The target, an endonuclease domain-containing protein from Sphingomonadaceae: MRQNPTPPEAHLWYHLRAKRFEATKFRFQTVLGSYIVDFTSRTAMLAIEIDGDTHATQQDYDATRTSYLECEGFRVLRFTNSDVMTNLDAVLTTIANAISERRK

The starting binder, a nanobody (VHH): QLQLVESGGGLVQAGGSMRLSCAASGTIINYLMGWHRQAPGKQRELVARIGDKHTKYDDSVKGRFTISRDNTKNTVYLQMNSLKVEDTAVYYCAARDISITNRLGTEWDYWGQGTQVTVSS

Here is the predicted structure of the unmutated complex.
Amino acid sequence: MRQNPTPPEAHLWYHLRAKRFEATKFRFQTVLGSYIVDFTSRTAMLAIEIDGDTHATQQDYDATRTSYLECEGFRVLRFTNSDVMTNLDAVLTTIANAISERRK
Amino acid sequence: QLQLVESGGGLVQAGGSMRLSCAASGTIINYLMGWHRQAPGKQRELVARIGDKHTKYDDSVKGRFTISRDNTKNTVYLQMNSLKVEDTAVYYCAARDISITNRLGTEWDYWGQGTQVTVSS
């Protein structure tokens, strides 16, 4: 189990923690089934993953993970490390739009 | 474009069983698959969904209905046991492409035409 956030995870978590973002509670590193999910909100039913840049084989792994999470009712959002570190405003906008749609 | 065709519906006595099939025109491997139903005068509701191997059921059908898939035949099934009059509805197969990331909404991308299930007392 991962305990320490990577720099992109810490960067995003700073903005999501303590209900700072859209009055929505997020948790860091939630266990769902056999997976550790980077960020979750059960009120918005969102799962947010920050993908590393190392993985051609990760695509098959990500598909199985996404299938499980969406089957459980979560909408999965995925961002790269670069998205978070160099384009955070776009990342936050995507999350905000997803929160707004899920609250309907 | 994925086309979905349901079959197996019809008339059945309460307490009976029925198996629905949903044949897809192509591979379903990258799809979340689901069965929905719409009773007269009601909104369409999700009955069951299945990912690659994980399933989820509406509480009203837990223990009575089983969803399954055969990816080699591109087919999804709904086994319905202990049928009740309130299960009477048009049943629809639906597919959601889970390879598309960061899209908004909970929409299902493809729907079948539906198959009528009528449960008589």

Residues are numbered sequentially along each chain, not by an antibody scheme. All structures and mutation effects came from computation, and none was measured by experiment.

The site comprised a target helix bearing S67, Y68, E70, C71 and E72, a strand running from R75 to F79, and a second helix around A98 and E101. In the starting model, the binder's CDR2 lay against the first helix, joined by L32 of CDR1. CDR3 reached from that helix across the strand to the second helix.

## Candidate 1: L104V/G105S

In the binder's CDR3, L104 rested against target N97, and the G105 backbone hydrogen-bonded to target R75 and E101. Once L104V/G105S was made, the binder was predicted to grip the target more tightly than the starting design did.

V104 now sat on target A98, S105 kept only the backbone bond to R75, and binder N102 gained packing against target L77. The shorter valine may have let the loop settle differently, though neither mutation was tested alone. Both were carried forward in the running best.

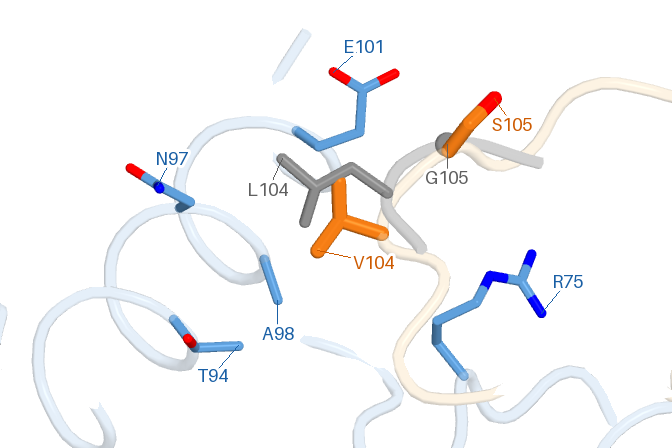
L104V/G105S near target R75, N97, A98 and E101, with old side chains in gray, new ones in orange and target residues in blue. Here and below, any dashes link polar atoms that lie close in one sampled model; the text follows the consensus of the predictions, so the two can differ.

## Candidate 2: I50L/D52S/I98V

Binder I50 grazed target C71, the D52 backbone hydrogen-bonded to target S67, and I98 lay against target S67 and E70. For the I50L/D52S/I98V variant, binding was expected to be far weaker than the running best's.

No reliable bound arrangement emerged. Trimming I98 may have removed useful packing on the helix, but the three mutations could not be separated.

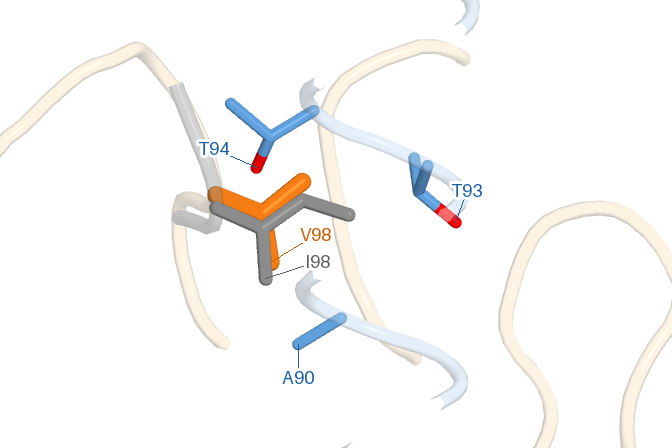
I98V near target A90, T93 and T94, with the earlier binder superimposed on the new pose.

## Candidate 3: I98R/V104Y

Binder I98 contacted target S67 and E70, while V104 contacted target A98. Against the running best, the I98R/V104Y variant lost heavily on predicted affinity.

The binder could not be placed with confidence. Both mutations put larger, more polar groups where aliphatic side chains had packed, so crowding was a plausible cause.

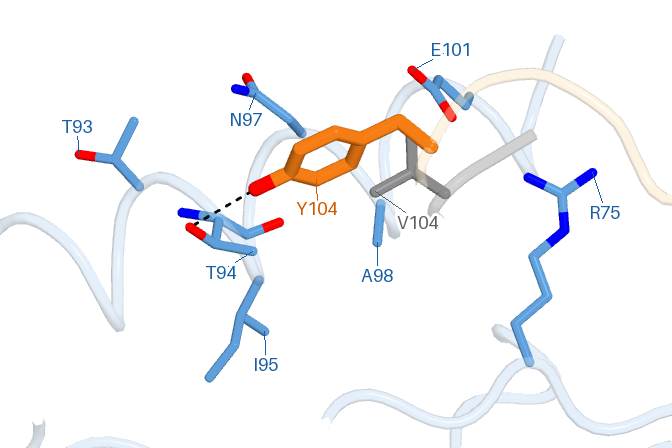
V104Y with target R75, T94, N97, A98 and E101.

## Candidate 4: G51D

G51, in the binder's CDR2, made only glancing contact with target S67 and C71. The G51D mutation severely compromised computed affinity for the target.

The model gave no trustworthy contacts. A carboxylate so near the helix may have had to shed water without finding a positive partner.

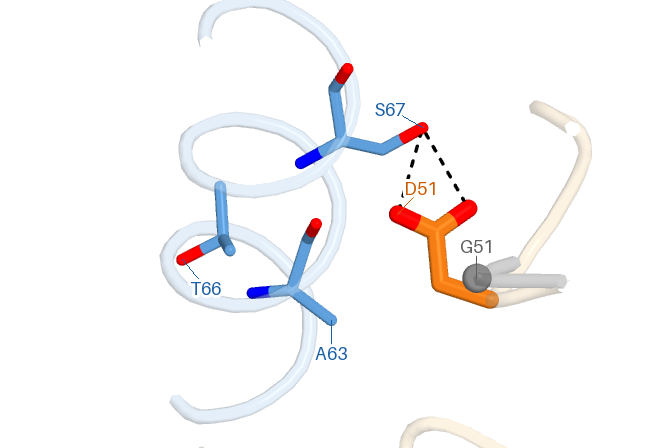
G51D near target A63, T66 and S67, with the earlier binder overlaid on the new pose.

## Candidate 5: I50T/G51Y

Binder I50 and G51 both brushed target C71, and G51 also brushed target S67. Modelled binding strength for the I50T/G51Y variant was far lower than for the running best.

The complex had no dependable pose. Tyrosine may have been too large for the space beside the helix, and a polar threonine at 50 could also have unsettled CDR2.

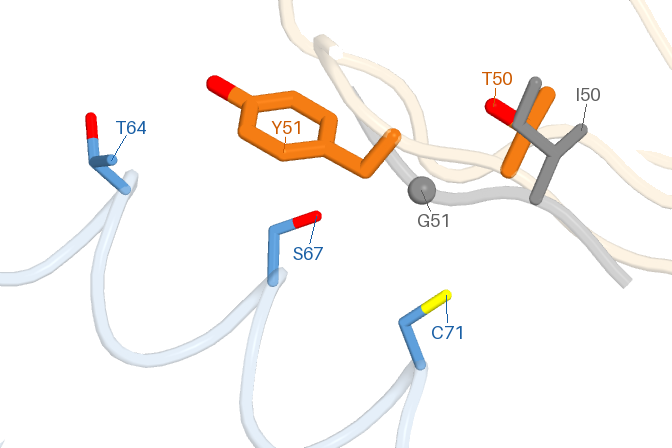
I50T/G51Y with target T64, S67 and C71.

## Candidate 6: G51A

Binder G51, with no side chain, lay just within reach of target S67 and C71. With G51A, the predicted association of the binder with the target improved.

A51 packed against target S67, as binder H54 now did too. Two hydrogen bonds were lost, from binder R49 to the target E72 backbone and from the binder D52 backbone to target S67. A methyl group probably filled a small gap that suited neither aspartate's charge nor tyrosine's bulk. G51A joined the running best.

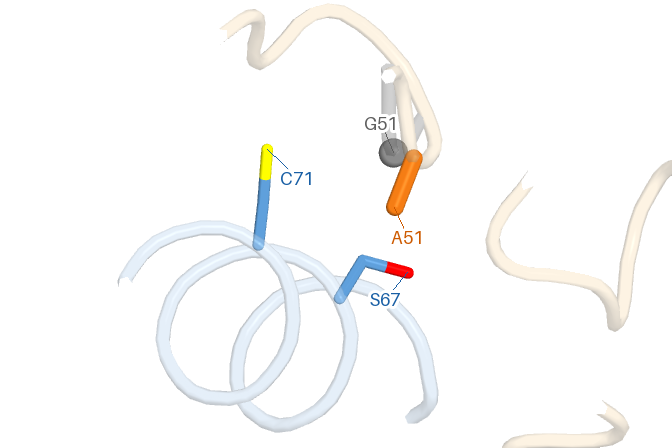
G51A with target S67 and C71.

## Candidate 7: R96H/T106A

Binder R96 formed a salt bridge with target E70 and lay against target R75 despite their like charges. Binder T106 skimmed target R75 and E101. Once R96H/T106A was made, the modelled grip was much looser than the running best's.

H96 packed against R75 and hydrogen-bonded to it, but the salt bridge was gone, and A106 only grazed R75. Binder T101 took up contacts with target V76, L77 and R78, while binder N102 lost its hold on that strand. Losing the E70 charge pair was a likely cost, although T106A could have contributed.

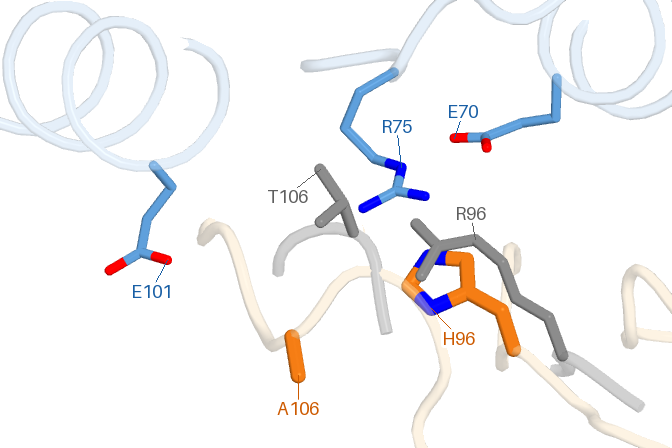
R96H/T106A with target E70, R75 and E101.

## Candidate 8: K56F

K56, in the binder's CDR2, made a salt bridge with target E72. For the K56F variant, binding was expected to be much weaker than the running best's.

No convincing complex was obtained. Phenylalanine cannot pair with a carboxylate as lysine does, so this single mutation suggested that the salt bridge was an important anchor.

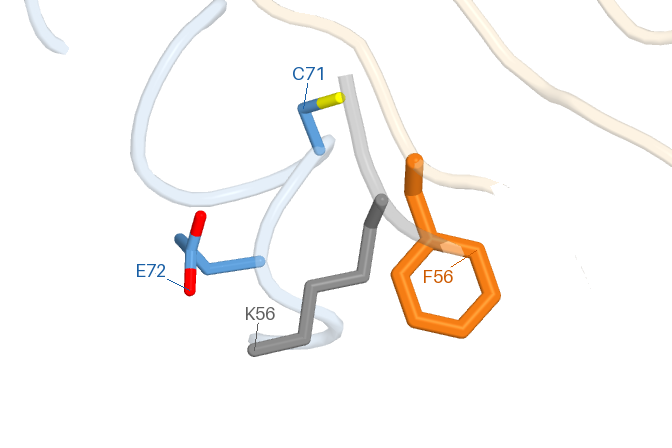
K56F with target C71 and E72.

## Candidate 9: N102I/T106K

Binder N102 leaned on target L77 and hydrogen-bonded to the target R78 backbone, while T106 lightly touched target R75 and E101. Against the running best, N102I/T106K lost by a wide margin on computed affinity.

The binder's placement was too uncertain to interpret. Isoleucine has no amide with which to bond to the strand, and lysine would bring positive charge near R75. Either could have been responsible.

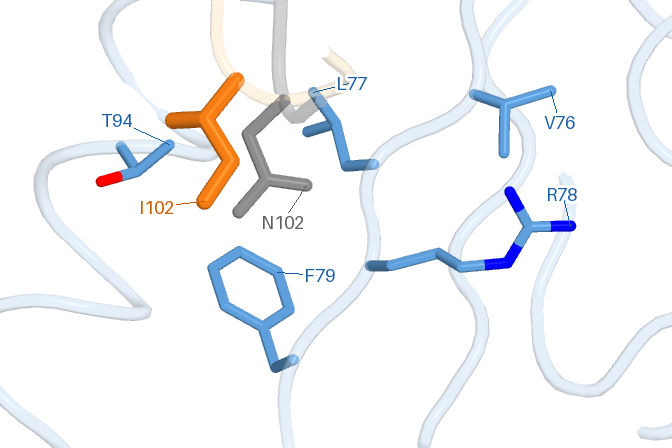
N102I with target V76, L77, R78, F79 and T94.

## Candidate 10: H54F/S105G/T106N

Binder H54 lay on target S67, Y68 and C71. In the running best, binder S105 and T106 had only marginal contact with target R75 and E101. The H54F/S105G/T106N mutations boosted predicted affinity for the target.

F54 kept the histidine's partners and added target T64. The restored G105 made a backbone hydrogen bond to target R75, and N106 bonded to target R75 and R102. Binder V104 also gained packing against target L46, R75 and L77. The larger, nonpolar ring probably covered the helix better, while a flexible glycine and a neutral amide may have seated CDR3 among the arginines. The credit could not be divided, and all three were carried forward.

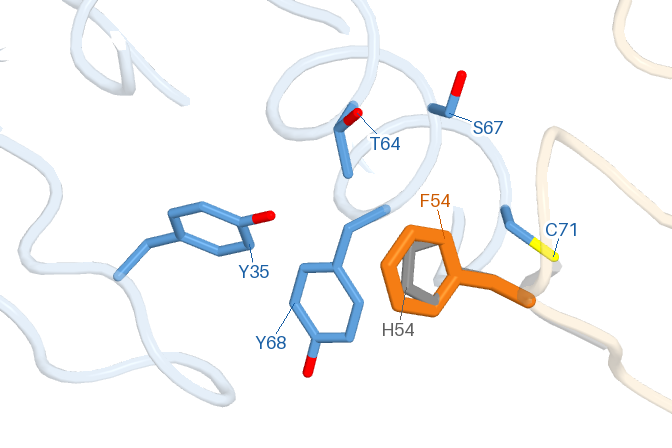
H54F with target Y35, T64, S67, Y68 and C71.

## Candidate 11: F54M/T55V/N106S

Binder F54 spanned target T64, S67, Y68 and C71, T55 grazed target C71, and N106 bonded to target R75 and R102. Predicted binding strength for F54M/T55V/N106S was far below that of the running best.

M54 reached only Y68 and C71, V55 still grazed C71, and S106 bonded only to R102. Binder V104 lost its packing with target L46 and R75 and its backbone bond to target R102. The result probably reflected thinner contact from both loops.

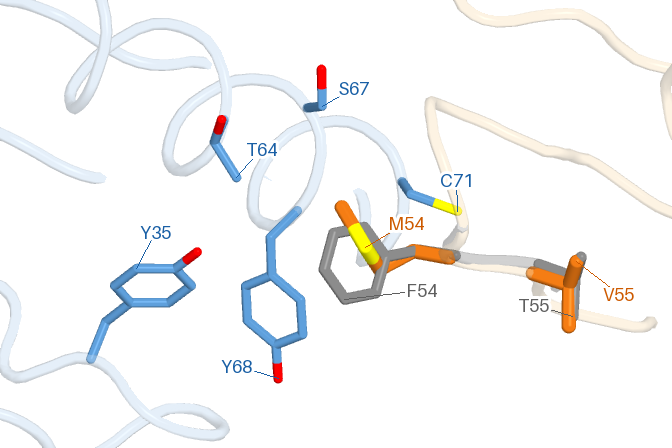
F54M/T55V with target Y35, T64, S67, Y68 and C71.

## Candidate 12: R49Y/D52N/N102R

Binder R49 packed against target C71 and hydrogen-bonded to its backbone, and D52 skimmed target T64 and S67. Binder N102 held target L77 and the R78 backbone. With R49Y/D52N/N102R, the modelled association deteriorated sharply.

There was no credible pose to inspect. Two hydrogen bonds to the target backbone were put at risk together, which may have explained the loss.

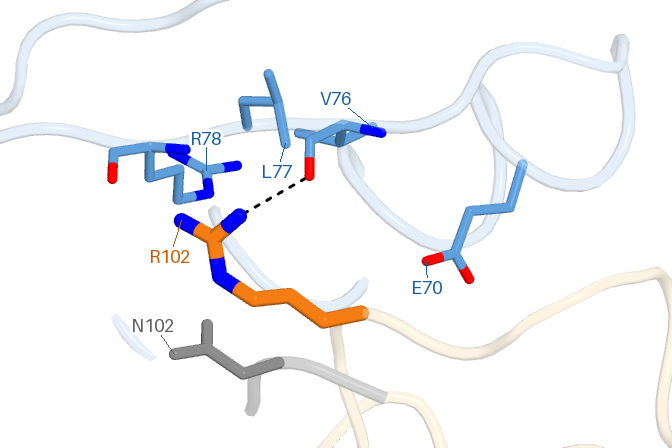
N102R near target E70, V76, L77 and R78, with the earlier binder superimposed on the new pose.

## Candidate 13: R49Y

Here binder R49, with its packing and hydrogen bond at target C71, was replaced on its own. Once R49Y was made, the binder was predicted to hold the target far more loosely than the running best did.

The binding geometry was again unresolved, so R49Y was enough for a large loss without the other two mutations. A rigid tyrosine probably could not reproduce arginine's reach to the backbone carbonyl.

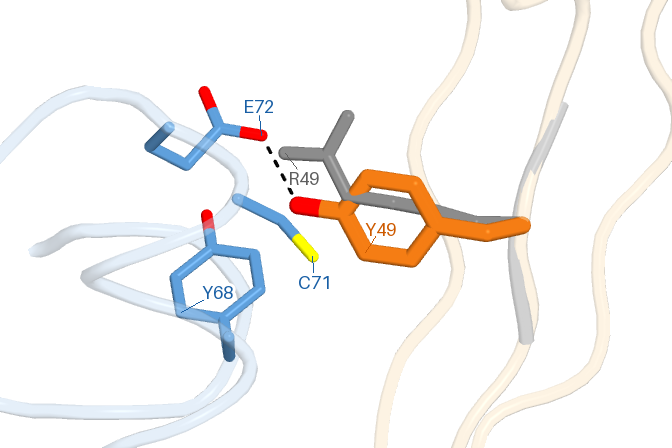
R49Y near target Y68, C71 and E72, with the earlier binder overlaid on the new pose.

## Candidate 14: N102G/R103G/V104P

Binder N102 engaged target L77 and R78, and R103 brushed target R75. Binder V104 nestled among target L46, R75, L77, A98 and E101, with a backbone bond to target R102. For N102G/R103G/V104P, binding was expected to be far weaker than the running best's.

All three new residues made only faint contact, and binder N106 lost both its hydrogen bonds. Two glycines and a proline likely altered the loop's shape as well as removing its contact groups.

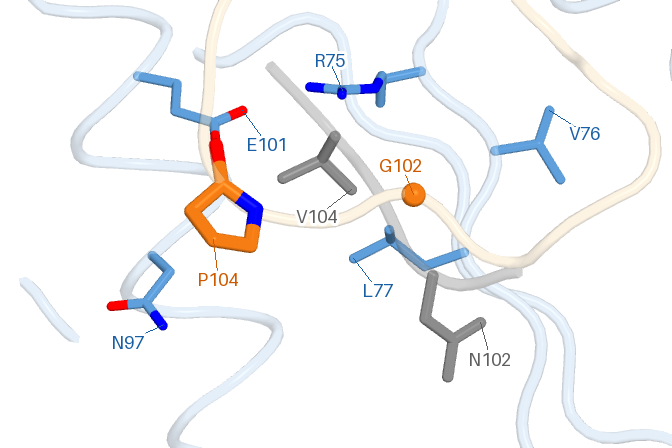
N102G/V104P near target R75, V76, L77, N97 and E101, with the earlier binder superimposed on the new pose.

## Candidate 15: T55G

Binder T55 had only a light touch on target C71. Against the running best, the T55G variant lost heavily on predicted affinity.

G55 made no consistent contact with the target. Binder F54 left target T64 and S67 and picked up E72, and binder V104 lost target L46. New packing of binder L32 on target E70 and of A51 on target C71 did not compensate. Threonine's own contact did not explain so large an effect, and its role may have been to hold CDR2 in shape.

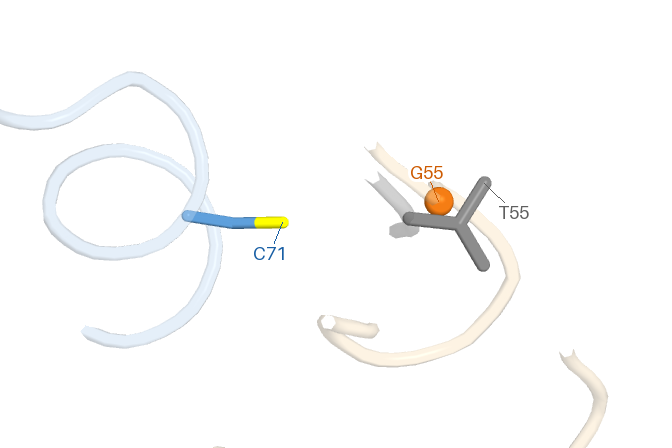
T55G with target C71.

## Candidate 16: F54R

The ring of binder F54 covered target T64, S67, Y68 and C71. The F54R mutation greatly compromised modelled affinity for the target.

No well-defined complex resulted. This uncharged patch appeared to suit a flat ring, whether histidine or phenylalanine, better than a long, charged side chain.

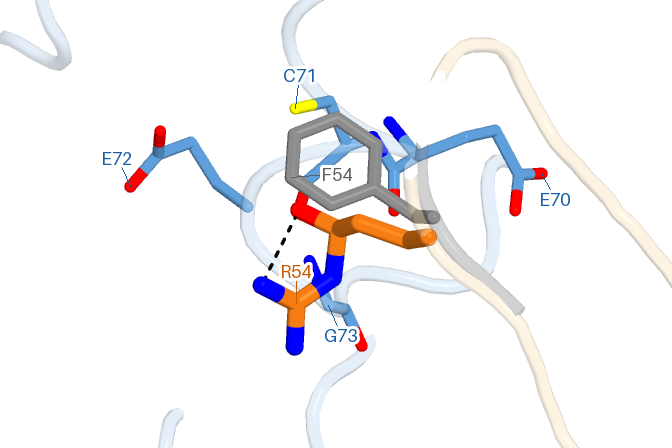
F54R near target E70, C71, E72 and G73, with the earlier binder overlaid on the new pose.

## The best design and the target's preferences

The best design overall was candidate 10: QLQLVESGGGLVQAGGSMRLSCAASGTIINYLMGWHRQAPGKQRELVARIADKFTKYDDSVKGRFTISRDNTKNTVYLQMNSLKVEDTAVYYCAARDISITNRVGNEWDYWGQGTQVTVSS

It differed from the start by G51A/H54F/L104V/T106N, position 105 having returned to glycine. Its predicted binding was far better than the starting design's, and its interface was modelled with confidence.

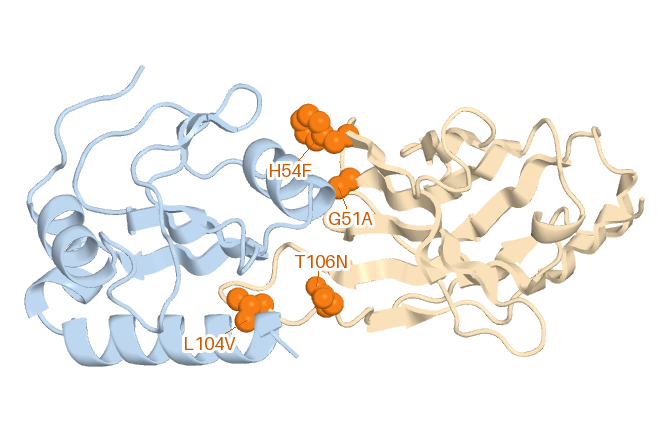
The whole final complex, with the target in pale blue, the binder in pale orange and the side chains that differ from the start as orange spheres.

Along the target's first helix, the predictions favored a small, neutral alanine at binder position 51, an arginine at 49 to reach the target C71 backbone, and a lysine at 56 to pair with target E72. They also favored an aromatic ring at 54, lying across target T64, S67, Y68 and C71, with threonine beside it at 55. Single mutations showed that each of these positions mattered.

In CDR3 the evidence came from combined mutations and was less specific. The favored binder had R96 paired with target E70, an aliphatic I98 on the helix, and a compact valine at 104 among target L46, L77 and A98. Neutral amides at binder 102 and 106 bonded to the target R78 backbone and to target R75 and R102, respectively, while the G105 backbone bonded to R75.

The predictions disfavored charge at 51 or 54, variants with bulky residues at 51, 98 or 104, and the loss of either salt bridge. They also disfavored glycine at 55 and a run of glycine and proline from 102 to 104, which suggested that preserving loop shape mattered alongside the direct contacts.